The target was a DUF4031 domain-containing protein from Burkholderiaceae.

Target sequence: MTVYVDDMYRYQVGRLGRMKMSHLIADTTDELLAMVRAIGVNPKWIQHAGTGDEHFDIALSKRAAAIAAGAVPVTYRQCGAMNKRRKVTGSLGSPNDAIEWLENFVAGRRKSRAPASITPVSPNNSS

Starting minibinder sequence: QLYRFTQWQLKPILWELPLEPPLPEDAEEEDDPAAGGPPRTIPFKFTDEQIARIREIFGDERLVPV

All structures, and all gains, losses and neutral effects, were computed rather than measured.

The first variant carried the binder mutations L14F and P24A. L14, in the first helix, lay against target V13 and Y76, while the loop residue P24 grazed target R15. The predicted interaction gained strength over the starting design. F14 kept only the V13 contact, and A24 had no lasting partner. An aromatic ring may have covered the valine better, or alanine may have relaxed the loop, but the effects could not be separated. This variant became the template, the design on which further mutations were made.

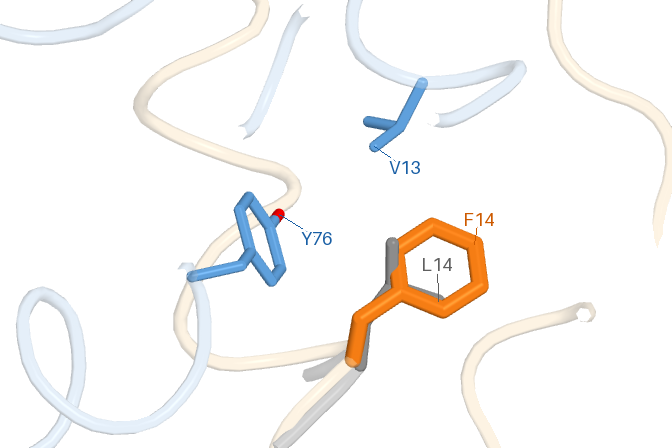
L14F beside target V13 and Y76, with the old side chain in gray, the new one in orange and target residues in blue. Throughout, dashed lines are the polar contacts of just the one model drawn; the description keeps to bonds found in a majority of the models.

E28N and F44R changed a loop glutamate that brushed target K20 and a strand phenylalanine that rested on target V13. For this variant, the computed strength of binding shrank sharply, and the template stayed. No reliable bound arrangement emerged. A charge placed against the nonpolar valine was a plausible cause, although E28N may have contributed.

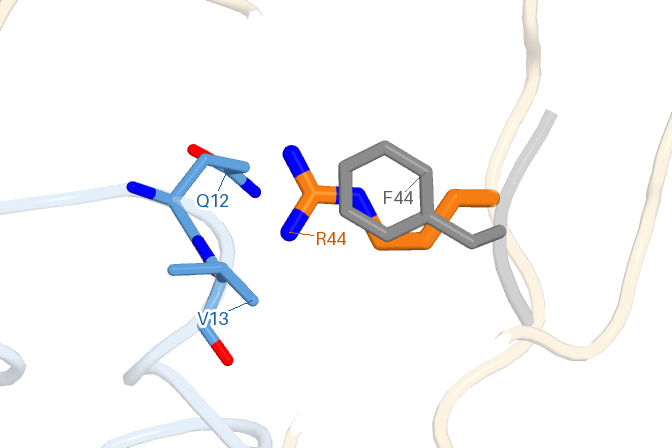
F44R with target Q12 and V13.

L23E and G37P both fell in the binder's long loop. L23 touched target Y11 and R15 and shared a backbone hydrogen bond with target R10, while G37 skimmed target W45 and Q47. In this variant, the modelled bond with the target was far weaker than in the template, and neither mutation was kept. The binder could not be placed with confidence, so contacts offered no explanation. Glycine allows backbone shapes that proline forbids, which may have mattered here.

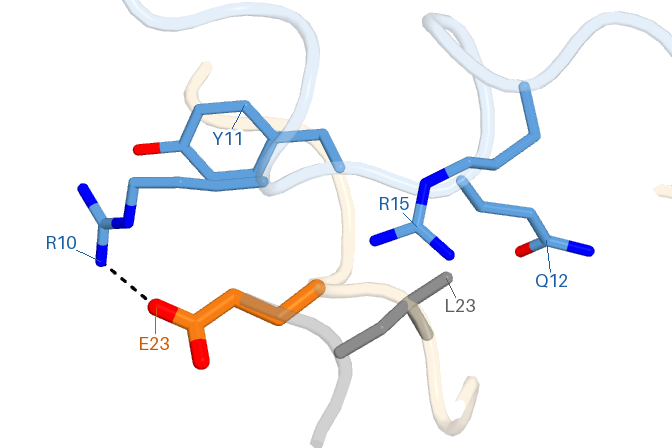
L23E with target R10, Y11, Q12 and R15.

F44Y added a hydroxyl to the strand residue lying on target V13. The mutation was predicted to render the binder more potent at binding the target. Y44 held on to V13 and, in this model, also reached target Q12. Tyrosine probably suited the site by keeping a ring over the valine while offering a polar tip to its surroundings. F44Y joined the template.

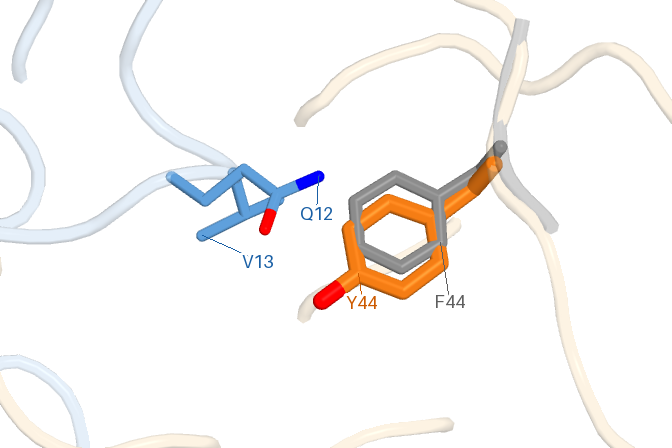
F44Y with target Q12 and V13.

F14E and E30M replaced the helix ring on target V13 and a loop glutamate that formed a salt bridge with target R18. With these mutations, the binder was expected to grip the target far worse, and both were set aside. The model gave no trustworthy complex. Either change could have been costly, since one put a charge against a nonpolar side chain and the other removed an arginine's acidic partner.

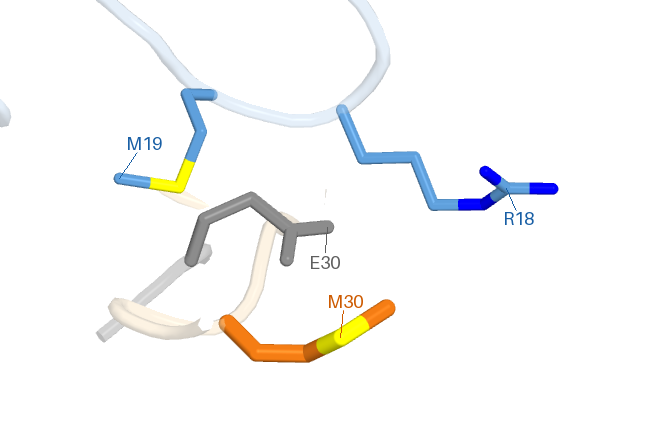
E30M with target R18 and M19.

W15V and P18D came next. The bulky W15, in the first helix, contacted target R77, A81, I99 and L102, whereas P18 in the following loop had no consistent partner. The predicted interaction gained a great deal of strength over the template. V15 sat against target Y76, R77 and G80, and D18 formed a salt bridge with that same arginine. Binder E16 also gained a salt bridge with target K84, and binder P21 met target Y11, although binder L19 let go of target Y11 and Y76. The smaller side chain may have seated the helix better while the aspartate secured R77, but neither was tested alone. Both were carried forward.

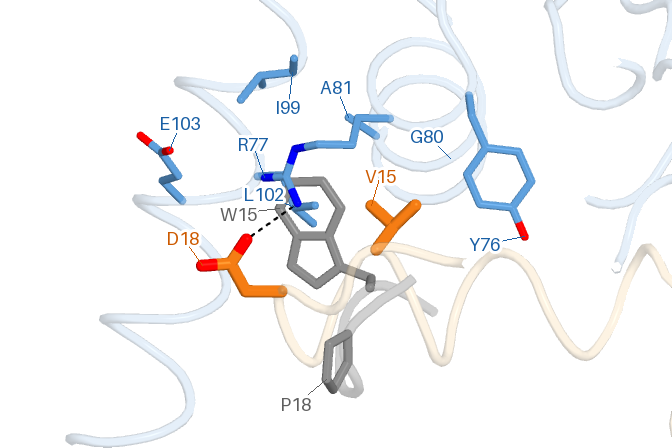
W15V and P18D with target Y76, R77, G80, A81, I99 and L102.

P22Y replaced a loop proline that leaned on target Q12 and shared a backbone hydrogen bond with it. For this variant, the predicted strength of binding shrank greatly, so proline stayed. Y22 kept both interactions, leaving the loss unexplained locally. Among the shifts elsewhere, binder Q7 left target M8 and binder V15 left target G80. Proline's rigidity may have helped hold the loop and helix in register.

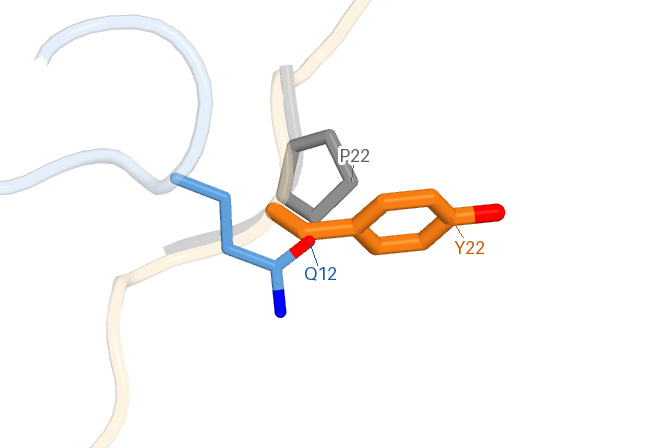
P22Y with target Q12.

E16L was paired with L23E. The helix residue E16 formed salt bridges with target K84 and R109, and L23 lay against target R10 and Y11. In this variant, the computed bond with the target was weaker than in the template, which was retained. L16 touched target L102 but gave up both bridges, while E23 kept the Y11 contact and formed a salt bridge with R10. Removing an acid from between two basic residues seemed the likelier cost.

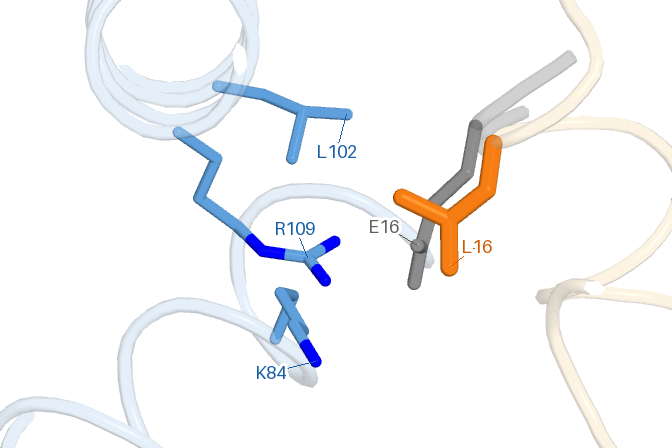
E16L with target K84, L102 and R109.

L23P put a proline in place of the loop leucine on target R10 and Y11. By prediction, it rendered the binder neither more nor less potent, and it was not adopted. P23 made only glancing contact with target R10, Y11 and Q12, which suggested that the leucine's packing contributed little. The salt bridge from binder E56 to target R113 also disappeared without evident cost.

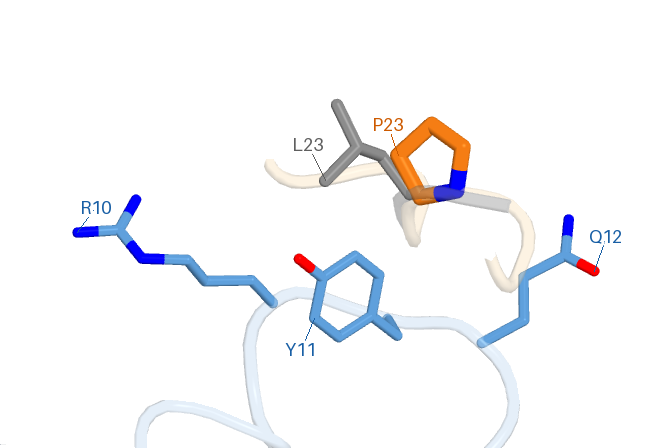
L23P with target R10, Y11 and Q12.

V15T and L23E altered the valine against target Y76, R77 and G80 and the leucine against target R10 and Y11. With both, the binder was expected to grip the target about the same, and the template was unchanged. Threonine, branched like valine and similar in size, kept the same neighbours, and E23 again paired with R10. Size may therefore have mattered more than polarity at position 15. Unless the two effects cancelled, L23E was tolerated, pointing to G37P and E16L as the causes of the earlier losses.

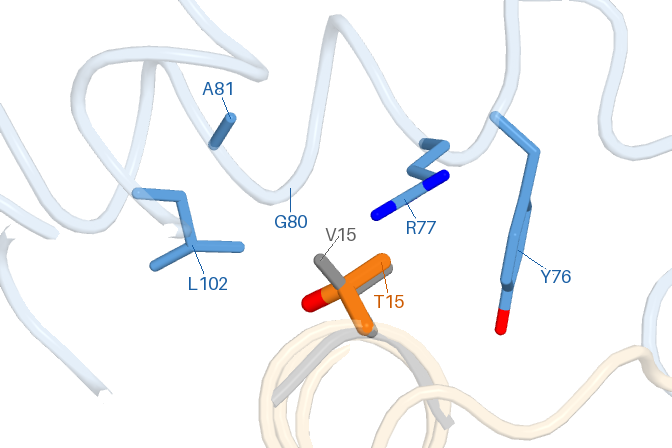
V15T with target Y76, R77, G80, A81 and L102.

E16F placed an aromatic ring where glutamate had bridged target K84 and R109. The modelled interaction lost strength against the template, so E16 remained. F16 lay against target K84 and L102 but could form neither salt bridge. As with leucine, nonpolar contact apparently did not repay the loss of charge pairing at this basic patch.

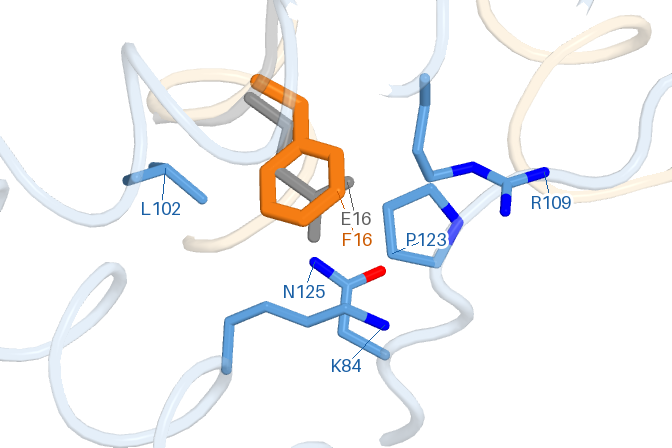
E16F with nearby target residues, including K84, L102 and R109.

A24S added a hydroxyl to a loop alanine that touched target Y11 and made a backbone hydrogen bond with target R10. For this variant, the predicted strength of binding persisted, and the template kept alanine. S24 lost the Y11 contact but preserved the hydrogen bond. Because that bond used only main-chain atoms, either small residue could probably supply it.

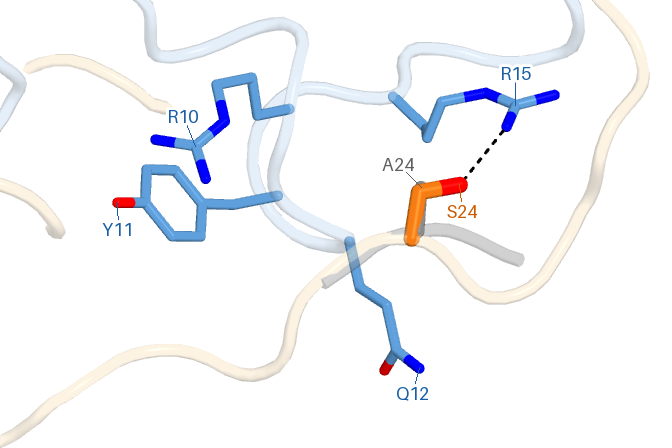
A24S with target R10, Y11, Q12 and R15.

W8N changed a first-helix tryptophan that sat among target H23, I25, D53, H55 and N83 and formed a hydrogen bond with D53. In this variant, the computed bond with the target was far weaker than in the template, and the mutation was dropped. N8 touched only D53, without the hydrogen bond. Asparagine was probably too short for a site where the indole ring had supplied both a broad surface and a well-placed donor.

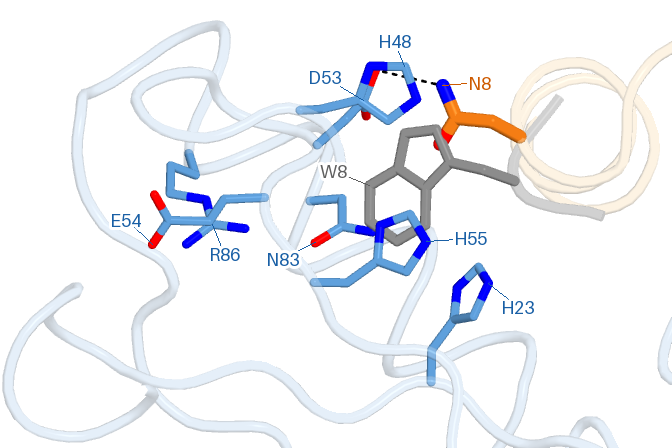
W8N with nearby target residues, including H23, D53, H55 and N83.

K11L came with E29A. The helix residue K11 formed a salt bridge with target D6 and a hydrogen bond with target H23, and it ran along target Y76, C79 and G80. E29, in the loop, touched target L60. The pair was predicted to render the binder less potent and was not kept. L11 retained much of the packing and added target M8 but lost both polar interactions, while A29 merely brushed target R15 and K20. Leucine seemingly replaced lysine's carbon chain but not its charged tip, although E29A may have shared the cost.

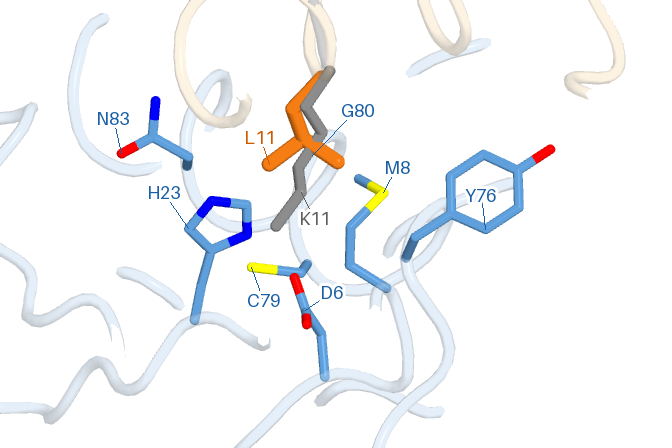
K11L with target D6, M8, H23, Y76, C79, G80 and N83.

L10M and K11I changed neighbours in the helix, the leucine on target V13 and the lysine bonded to target D6 and H23. With these mutations, the binder was expected to grip the target much worse, and the template stood. M10 hardly reached V13. I11 touched target M8 and H23 but lost the polar bonds and the packing along target Y76, C79 and G80. Isoleucine, branched near the backbone, may have fitted less well than leucine, though the share due to L10M was unknown.

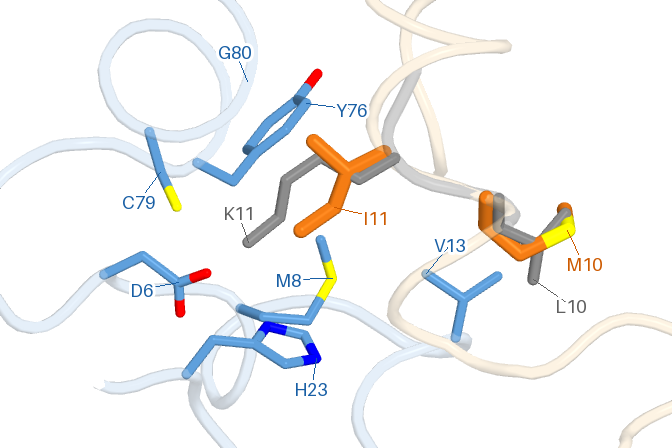
K11I and L10M with target D6, M8, V13, H23, Y76, C79 and G80.

W8H and F14Y exchanged two helix rings, the tryptophan in the pocket around target H23, D53 and H55 and the phenylalanine on target V13. The predicted interaction lost much of its strength against the template, and neither mutation was retained. There was no dependable pose from which to read contacts. Histidine may have underfilled the pocket, consistent with W8N, but an effect of the new hydroxyl at position 14 could not be excluded.

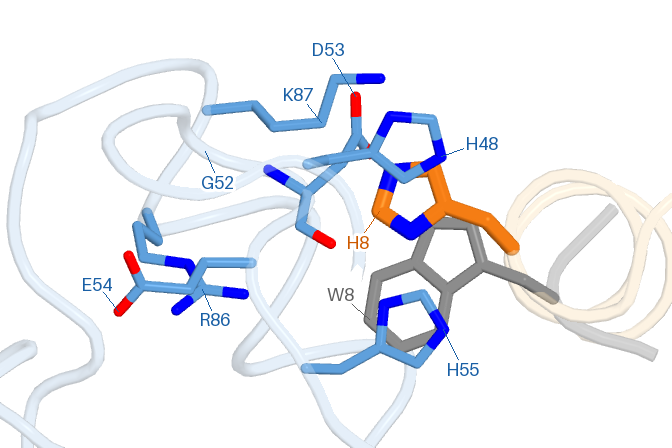
W8H laid onto the template's pose, with nearby target residues including D53, E54, H55 and R86.

P21M and G37L altered a loop proline against target Y11 and Y76 and the glycine at the edge of target W45. For this variant, the computed strength of binding shrank, and the template was kept. M21 preserved the proline's contacts, added target M8 and V13, and made a hydrogen bond from its backbone to Y76. L37 still only grazed W45. These contacts did not explain the loss, which may have come from replacing two residues that shaped the loop.

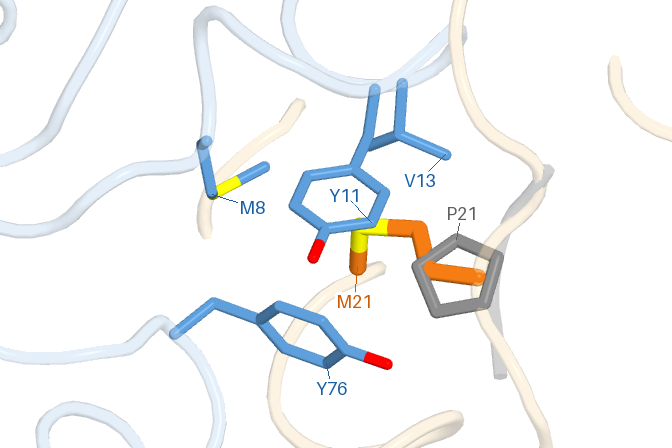
P21M with target M8, Y11, V13 and Y76.

D18P and E25Q removed two loop acids, one paired with target R77 and the other without a regular partner. In this variant, the modelled bond with the target was far weaker than in the template, and both mutations were discarded. The binder's position was too uncertain to interpret. Losing the R77 salt bridge was a likely cause, although earlier templates had accommodated P18 alongside W15, and E25Q was never tested alone.

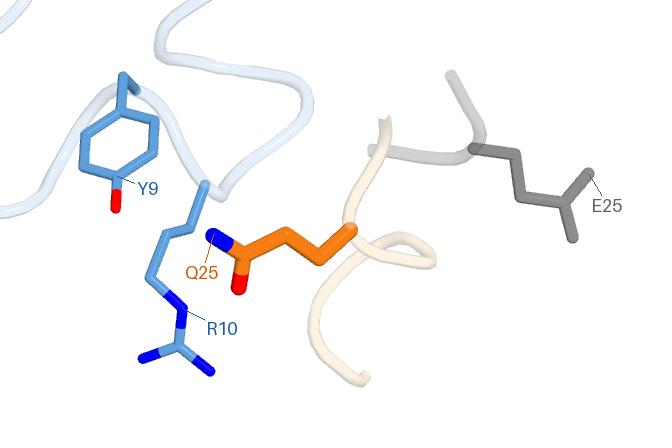
E25Q laid onto the template's pose, with target Y9 and R10.

The best design overall carried L14F, W15V, P18D, P24A and F44Y. It was predicted to bind far better than the start, and its interface was modelled with confidence.

Final sequence: QLYRFTQWQLKPIFVELDLEPPLAEDAEEEDDPAAGGPPRTIPYKFTDEQIARIREIFGDERLVPV

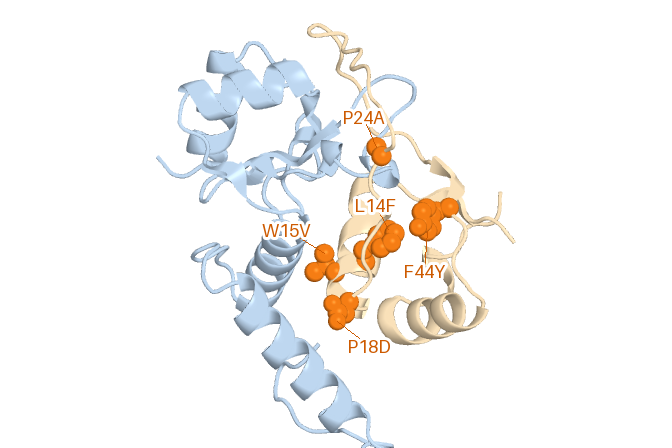
The final complex, with the target in pale blue, the binder in pale orange and the side chains that differ from the start as orange spheres.

The predictions favored a binder anchored by its first helix, with tryptophan at position 8 filling the pocket at target D53 and lysine at 11 reaching target D6 and H23. They favored a small branched residue at 15 together with aspartate at 18 for target R77, and glutamate at 16 for target K84 and R109. Around target V13, the best design placed L10, F14, I42 and Y44, with tyrosine preferred to phenylalanine at 44. Its long loop kept prolines at 21 and 22, glycine at 37 and an acid at 30 facing target R18, though of these only P22 was tested alone. Binder positions 23 and 24 tolerated some variation.

The predictions argued against shrinking W8, trading the charges at 11 and 16 for nonpolar side chains, and putting a bulky ring at 22. Less directly, through paired mutations, they also disfavored charges beside target V13 and the loss of the loop's salt bridges to target R18 and R77.